Fitting a minibinder to a DksA/TraR zinc finger protein

How can one small protein complement a surface that is both greasy and charged? This site, on a DksA/TraR C4-type zinc finger domain-containing protein from Gammaproteobacteria, is mostly helical and sets leucine, valine and tyrosine among acids, bases and amides. A binder has to cover nonpolar surface while replacing the hydrogen bonds that buried polar groups would have made with water.

Target sequence: MRYDNPMGDELSPAQLTELESDLHDLKTSLEDLLIATETGAKPVSLRENTGRLSRMDEMHNQSILLANRNVTRNRLKQVIAAIERIKQDDFGFCTNCDGVICLNRLKAYPEANLCLDCQSEHEKTDDT

Starting minibinder, 64 residues: QKKLKIAFLIFQNQYIEYKRQGKLTKEKFEEILEEFLEAIKKSGDKDAEKYLDKAADLYDEFKQ

Structure prediction before any mutation:
Amino acid sequence: MRYDNPMGDELSPAQLTELESDLHDLKTSLEDLLIATETGAKPVSLRENTGRLSRMDEMHNQSILLANRNVTRNRLKQVIAAIERIKQDDFGFCTNCDGVICLNRLKAYPEANLCLDCQSEHEKTDDT
Amino acid sequence: QKKLKIAFLIFQNQYIEYKRQGKLTKEKFEEILEEFLEAIKKSGDKDAEKYLDKAADLYDEFKQ
């Protein structure tokens, strides 16, 4: 059973309502980012006439853009899952250790499903 | 207004990706942070304090 004195880690109803609104805003913004970057993700020959930058610079810029789109798609999946966790009364808890996810982390990443410690361990084991 | 939100998402996505790859150096973090801070300066957006708070949280995480 939980301790009866909150240490500021537990979400209030007002904080939860704000974070739910943030999740919906984030979803829209990530979708907008995918739309805004769609043309730049196409092969260079389909872009505007720009005076032919060096091929290496253009391939590097496209690689950065594609990586950003990949992060965005992954975050969209996480946002959808986070909205579902709200419906299940499971939001704000690490899916690995069941510990509380810090409010500062949720303010930056409302879609987060791991606390900072578990996220760091996941990143270590994600190296092959 | 939307431009600042988008600029923050780009900054945050770069942080996430470089951190995942193990390539997030102090120099790289400062580079992407400076890009975002320039967007704040150009925007003059009333919401700038909100995004500065979010960036400070990322900075605290990075310093760890």
């Amino acid at each position: 059973m939980r301790y009866d004195n909150p240490m500021g880690d537990e979400l209030s109803p007002a904080q939860l309502t704000e974070l739910e609104s943030d999740l919906h805003d984030l979803k829209t913004s990530l979708e907008d980012l995918l739309i805004a970057t769609e043309t730049g993700a196409k092969p260079v020959s389909l872009r505007e006439n720009t005076g032919r930058l060096s091929r290496m610079d253009e391939m590097h810029n496209q690689s950065i853009l594609l990586a950003n789109r990949n992060v965005t798609r992954n975050r969209l999946k996480q946002v959808i899952a986070a909205i579902e966790r709200i419906k299940q009364d499971d939001f704000g808890f690490c899916t690995n250790c069941d510990g509380v996810i810090c409010l500062n982390r949720l303010k930056a990443y409302p879609e987060a499903n791991l606390c900072l410690d578990c996220q760091s361990e996941h990143e270590k084991t994600d190296d092959t | 207004q939307k431009k600042l939100k988008i600029a923050f998402l780009i900054f945050q996505n770069q942080y996430i990706e470089y951190k995942r790859q193990g390539k997030l150096t102090k120099e790289k973090f400062e580079e992407i942070l400076e890009e975002f801070l320039e967007a704040i300066k150009k925007s003059g957006d009333k919401d700038a304090e909100k995004y500065l708070d979010k960036a400070a949280d990322l900075y605290d995480e990075f310093k760890q």

The binder meets the site with its first and third helices. Each design applies several swaps to the current lead, the best design so far, and is compared with it. All structures and outcomes here are computational predictions, and none comes from an assay.

What happens on swapping binder asparagine 13 to aspartate and arginine 20 to lysine? In the first helix, Asn13 hydrogen-bonds to target Asn68, Thr72 and Arg75, while Arg20 only grazes target Glu123. Predicted binding is much weaker, and the starting design remains the current lead. No reliable complex emerges. Aspartate's side chain cannot donate hydrogen bonds as an amide does, so it may disrupt this polar network.

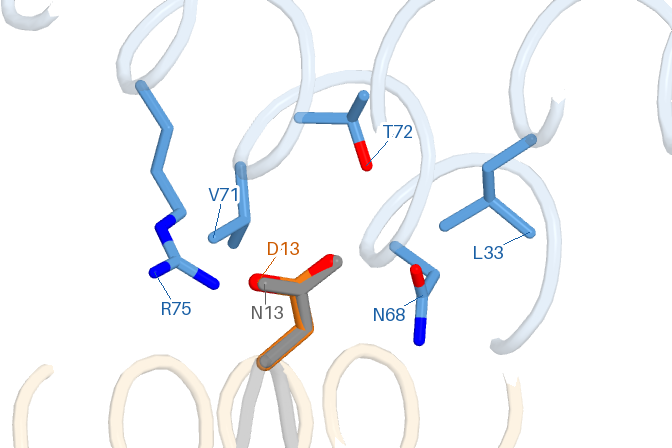
Asparagine 13 to aspartate, overlaid on the earlier pose near target Asn68, Thr72 and Arg75, with the old side chain gray, the new one orange and target residues blue. In every panel, a dashed line is a polar contact in that particular model; the discussion ignores those that don't recur across predictions.

How does the binder respond to lysine 2 to phenylalanine, lysine 5 to glutamate and isoleucine 16 to valine? Lys2, in a loop, brushes target Asp32. In the first helix, Lys5 rests on target Ser29, and Ile16 on target Val71, Arg75 and Tyr109. The set is predicted to be neutral and is not kept. Phe2 has no lasting contact and Val16 retains only target Tyr109, but Glu5 hydrogen-bonds to target Ser29 and binder Leu9 reaches target Leu26. Small gains and losses may cancel.

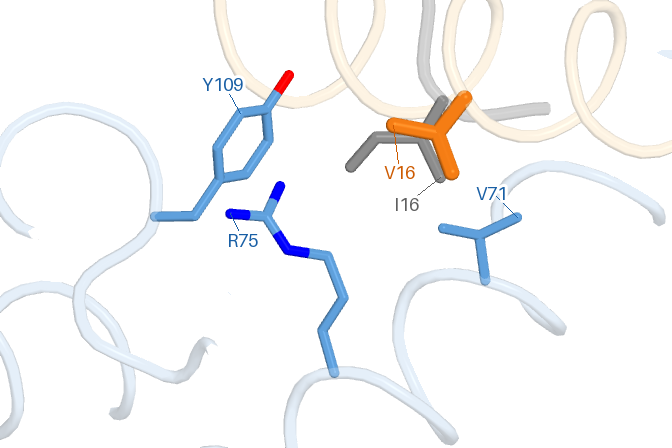
Isoleucine 16 to valine beside target Val71, Arg75 and Tyr109.

What follows from lysine 2 to arginine with leucine 9 to lysine? Lys2 lies near target Asp32, and Leu9, in the first helix, sits against target Ser29 and Leu30. The pair is computed to be strongly unfavorable and is dropped. The binder cannot be placed with confidence, plausibly because a charge at position 9 is costly to bury against a target leucine.

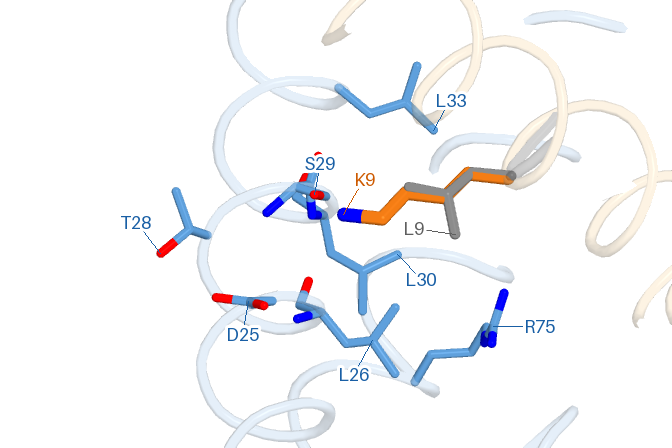
Leucine 9 to lysine, overlaid on the earlier pose near target Ser29, Leu30 and Leu33.

What about leucine 9 to glycine, isoleucine 16 to proline and glutamate 61 to aspartate? Leu9 and Ile16 cover the patches around target Leu30 and Val71, and Glu61, in the third helix, touches target Leu116. This design underperforms badly in silico, with no dependable binding mode. Glycine and proline both remove packing surface and tend to destabilize helices, a likely cause, though the shorter acid may contribute.

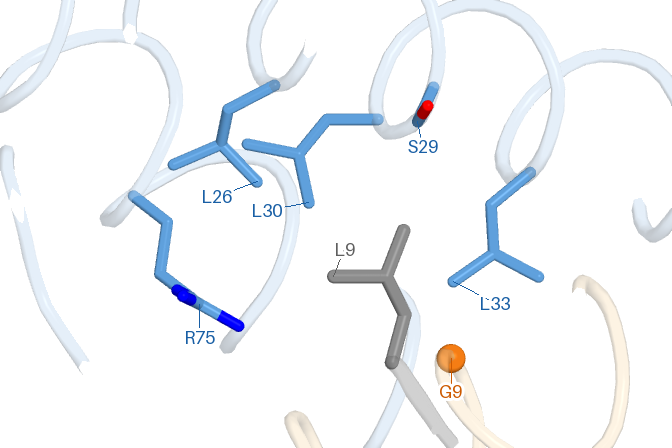
Leucine 9 to glycine, overlaid on the earlier pose near target Leu26, Ser29 and Leu30.

What comes of two charge reversals, glutamate 17 to lysine and glutamate 61 to lysine? Glu17, in the first helix, leans on target Val71, and Glu61 on target Leu116. The swaps are expected to reduce affinity sharply, so the current lead stands. The modelled complex is too uncertain to read, but the added positive charge may be unwelcome near target Arg75 and Arg105.

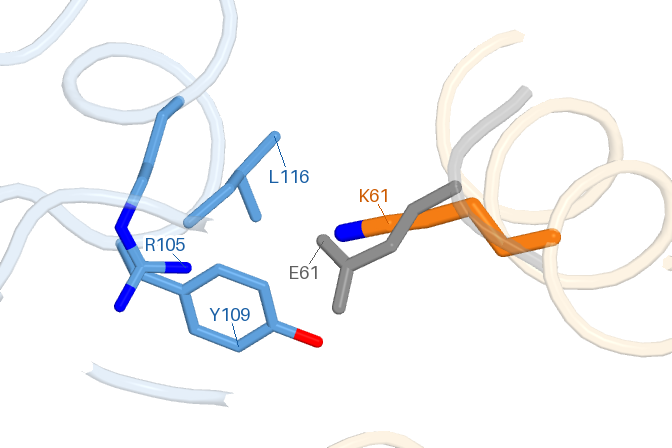
Glutamate 61 to lysine with target Arg105, Tyr109 and Leu116.

How do glutamine 12 to leucine, lysine 54 to glutamine and leucine 58 to phenylalanine fare? Gln12, in the first helix, hydrogen-bonds to target Arg75 and the backbone of target Ala108. In the third helix, Lys54 skims target Lys107 and Leu58 meets target Tyr109. Predicted binding is far weaker, and no trustworthy pose appears. Leucine cannot replace the glutamine's hydrogen bonds, which may explain the loss, although the other swaps could share the blame.

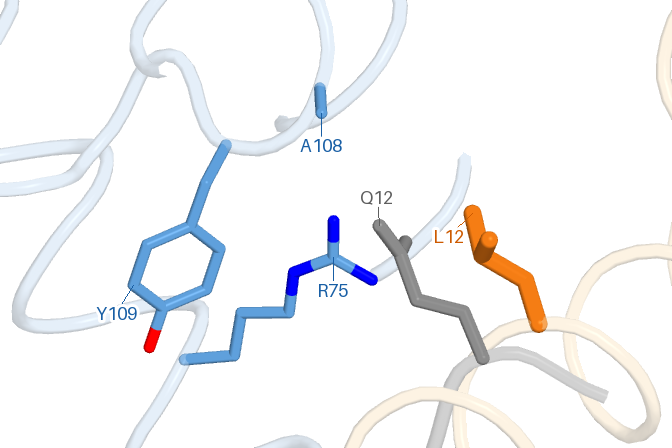
Glutamine 12 to leucine with target Arg75, Ala108 and Tyr109.

What do two aromatic swaps do, lysine 5 to tyrosine and glutamine 12 to phenylalanine? Lys5 contacts target Ser29, and Gln12 bridges target Arg75 and Ala108 while lying against Tyr109. The combination is predicted to be highly deleterious and is set aside. Its placement is unresolved. A ring at position 12 again forfeits the amide's hydrogen bonds and may also be too bulky.

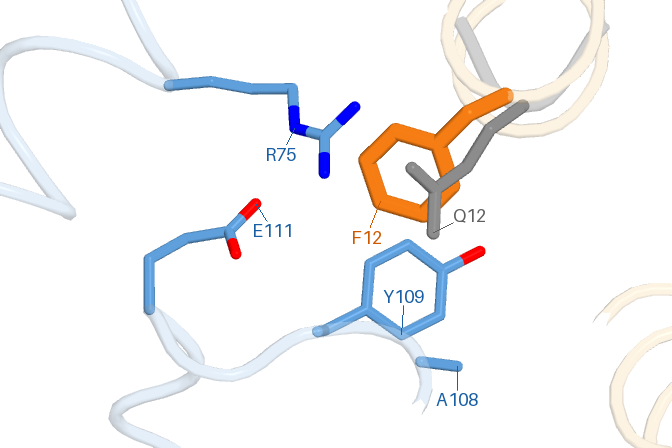
Glutamine 12 to phenylalanine, overlaid on the earlier pose near target Arg75, Ala108 and Tyr109.

What is the effect of glutamine 12 to leucine, asparagine 13 to serine and leucine 58 to histidine? Both binder amides hydrogen-bond to target Arg75, and Leu58 rests on target Tyr109. The design is computed to be very unfavorable and yields no credible complex. Leucine has no polar group and serine is shorter than asparagine, so much of the central network is probably lost.

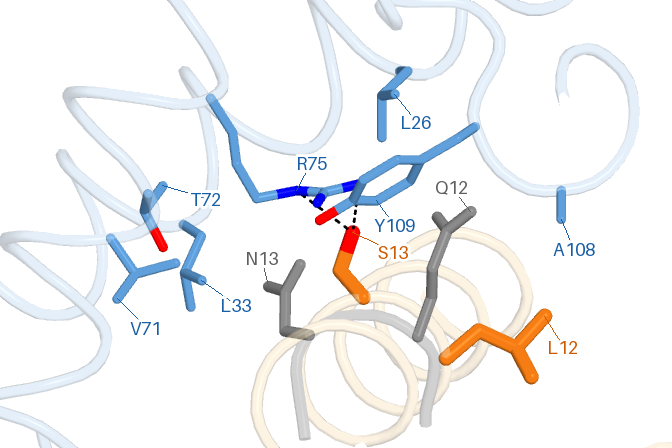
Asparagine 13 to serine and glutamine 12 to leucine with target Thr72, Arg75 and Tyr109.

How do isoleucine 6 to lysine, arginine 20 to glutamine and tyrosine 59 to glutamate compare with the current lead? Ile6 and Arg20 lightly touch target Leu33 and Glu123, respectively, while Tyr59, in the third helix, has no consistent target partner. Predicted binding is weaker, and the starting design stays. With no reliable pose and so little original contact, the interface does not explain the result.

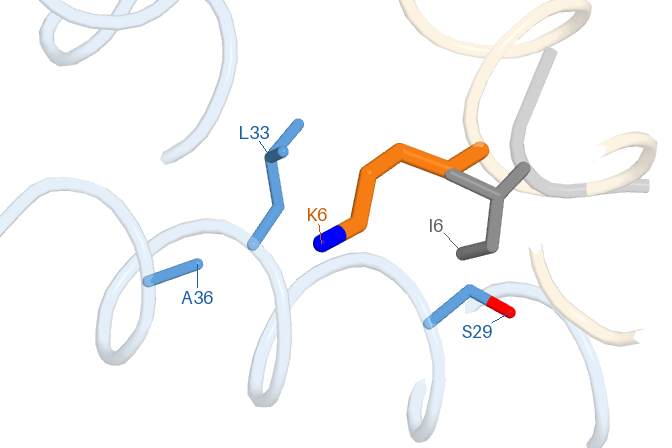
Isoleucine 6 to lysine with target Ser29, Leu33 and Ala36.

What happens with lysine 5 to arginine, isoleucine 6 to histidine and lysine 19 to arginine? Along the first helix, Lys5 meets target Ser29, Ile6 grazes target Leu33 and Lys19 forms a salt bridge with target Glu123. These swaps are expected to enhance affinity greatly, and the design becomes the current lead. Arg5 hydrogen-bonds to target Ser29, His6 lies against target Asp32 and Leu33, and Arg19 keeps the salt bridge while adding a hydrogen bond to target Ser120. Arginine's reach and multiple donors probably suit these polar edges, but no swap can be credited alone.

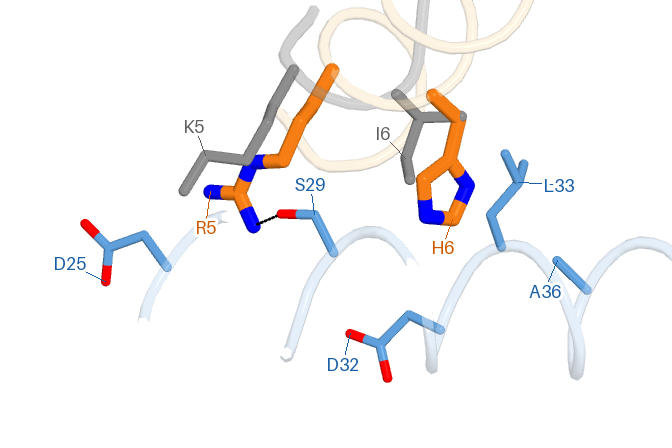
Isoleucine 6 to histidine and lysine 5 to arginine with target Ser29, Asp32 and Leu33.

What of histidine 6 to aspartate, isoleucine 10 to methionine and alanine 56 to lysine? His6 touches target Asp32 and Leu33, and Ile10, a helical turn along, touches target Leu33 and Asn68. Ala56, in the third helix, makes no regular target contact. Predicted binding is essentially unchanged, and the swaps are not retained. Asp6 keeps only faint contacts and Lys56 gains none, while Met10 adds target Leu46 and binder Arg5 pairs with target Asp32. Those gains may offset the lost histidine packing.

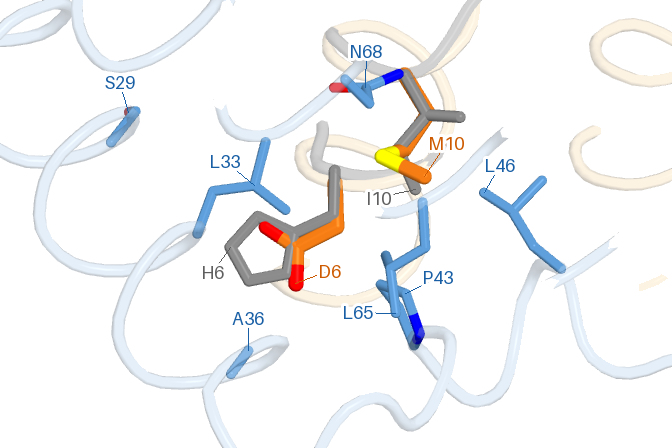
Isoleucine 10 to methionine and histidine 6 to aspartate with target Leu33, Pro43, Leu46 and Asn68.

How does the binder fare with arginine 20 to histidine and aspartate 57 to isoleucine? In the current lead, Arg20 forms a salt bridge with target Asp126, and Asp57, in the third helix, has no stable target partner. The design outperforms the current lead in silico and replaces it. His20 hydrogen-bonds to target Asp126, Ile57 settles against target Asn104 and Ala108, and binder Lys54 hydrogen-bonds to the backbone of target Lys107. Added nonpolar contact from the third helix is a plausible reason, though the swaps are not tested separately.

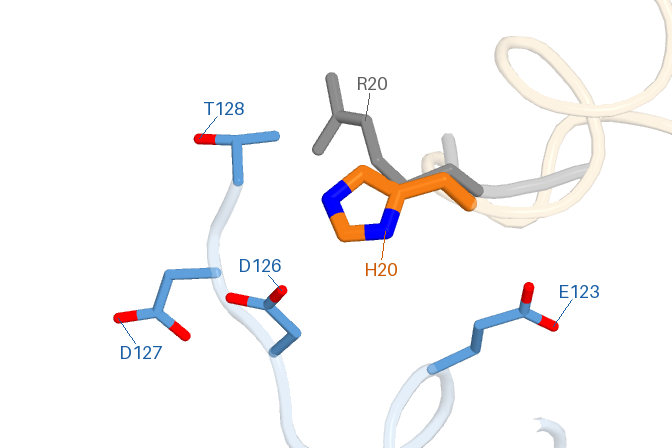
Arginine 20 to histidine with target Glu123 and Asp126.

What results from arginine 5 to glutamate, lysine 54 to serine and glutamate 61 to tyrosine? Arg5 engages target Ser29 and Asp32, and Lys54 the backbone of target Lys107. Glu61 now forms a salt bridge with target Arg105 and a hydrogen bond with target Tyr109. The set is predicted to be strongly deleterious and is discarded. The binder adopts another pose, with Glu5 on target Val71, Ser54 on target Ile64 and Tyr61 just reaching target Asn61. Losing both salt bridges may be responsible. Glutamate at position 5 appears in an earlier neutral design, which casts more suspicion on position 61.

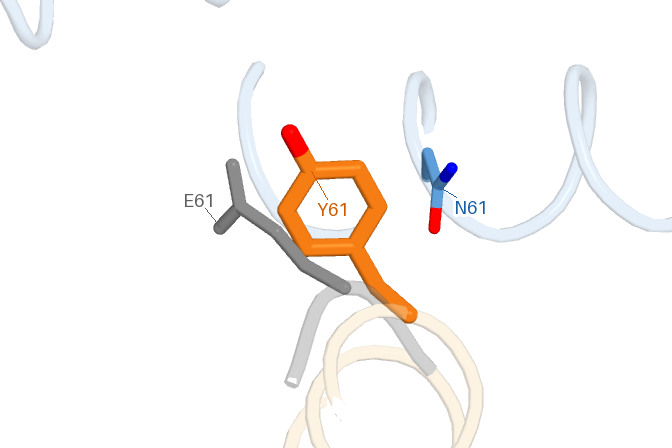
Glutamate 61 to tyrosine near target Asn61, with the earlier binder overlaid on this design's pose.

What do leucine 9 to phenylalanine, asparagine 13 to tyrosine and isoleucine 16 to glutamate bring? Leu9 covers target Ser29, Leu30 and Leu33, Asn13 bonds to target Asn68, Thr72 and Arg75, and Ile16 contacts target Val71, Arg75 and Tyr109. Predicted binding is much weaker, so the current lead holds. The binder shifts, Phe9 moves to target Leu26, and Tyr13 makes none of the asparagine's hydrogen bonds. Glu16 hydrogen-bonds to target Tyr109 but approaches the negative charge of target Glu123. Bulk and repulsion probably both contribute.

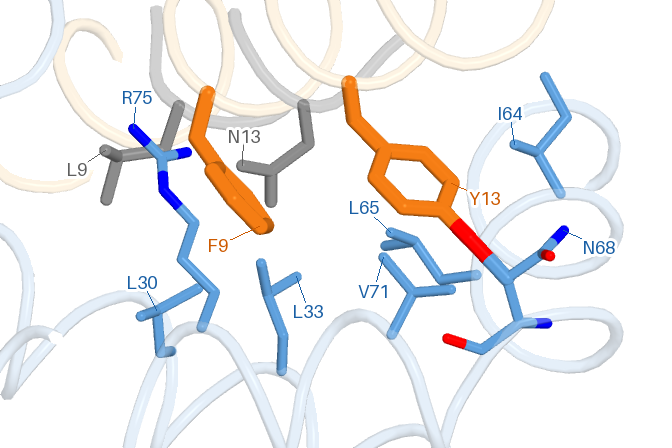
Asparagine 13 to tyrosine and leucine 9 to phenylalanine with target Leu30, Ile64, Asn68 and Val71.

How about glutamine 12 to valine, leucine 58 to phenylalanine and glutamate 61 to glutamine? All three touch target Tyr109, with Gln12 also bonding to target Arg75 and Ala108, and Glu61 to target Arg105. The design is computed to be markedly unfavorable and is not kept. Val12 touches target Arg75 without a hydrogen bond, Phe58 moves to target Ala108 and Gln61 scarcely reaches target Arg105. Binder Asn13 also loses its bond to target Asn68, suggesting that these polar contacts support one another.

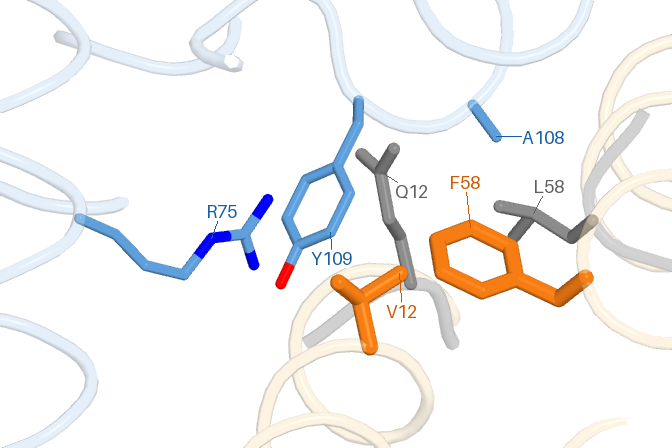
Glutamine 12 to valine and leucine 58 to phenylalanine with target Arg75, Ala108 and Tyr109.

What follows from isoleucine 10 to methionine with lysine 54 to leucine? Ile10 meets target Asn68 through packing and a backbone hydrogen bond, while Lys54 bonds to the backbone of target Lys107. The pair is predicted to be beneficial and is carried forward. Met10 retains those contacts and adds target Leu33, and Leu54 trades the hydrogen bond for packing against target Lys107 and Ala108. Broader nonpolar contact likely helps, but Met10 also appears in a neutral design, so its own contribution is uncertain.

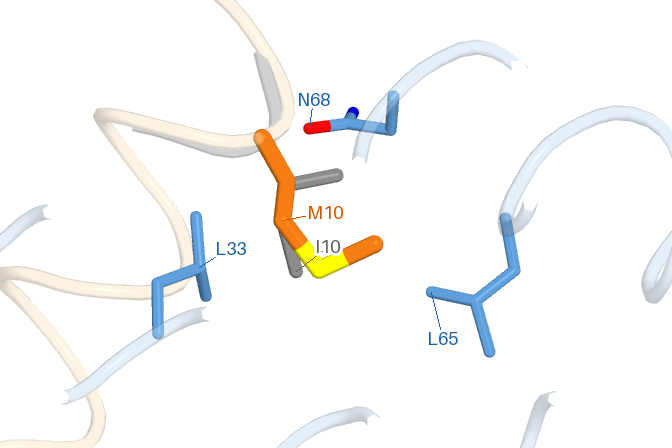
Isoleucine 10 to methionine with target Leu33, Leu65 and Asn68.

This design is the best overall, with predicted binding far stronger than at the start. It carries Arg5, His6, Met10, Arg19, His20, Leu54 and Ile57.

Final sequence: QKKLRHAFLMFQNQYIEYRHQGKLTKEKFEEILEEFLEAIKKSGDKDAEKYLDLAAILYDEFKQ

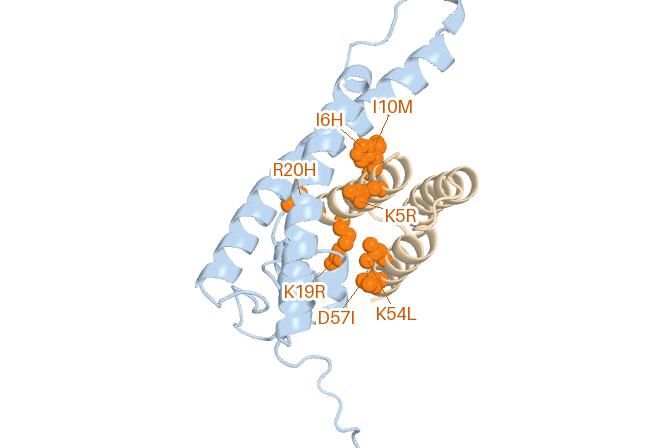
The final complex, with the target pale blue, the binder pale orange and side chains that differ from the start as orange spheres.

The predictions favor a polar center flanked by nonpolar packing. Binder Gln12 and Asn13 supply amides that hydrogen-bond to target Asn68, Thr72, Arg75 and the Ala108 backbone. Nonpolar, nonaromatic side chains at binder positions 9, 10 and 16 cover target Leu30, Leu33 and Val71, and those at 54, 57 and 58 cover the target stretch from Asn104 to Tyr109. At the edges, the favored design places Arg5 and His6 near target Ser29 and Asp32, Arg19 opposite target Glu123, and Glu61 opposite target Arg105.

The predictions disfavor replacing either central amide, putting charges or helix breakers at binder positions 9 and 16, crowding the center with aromatic rings, and giving up Glu61. Because every design combines swaps, each of these single-position preferences remains an inference.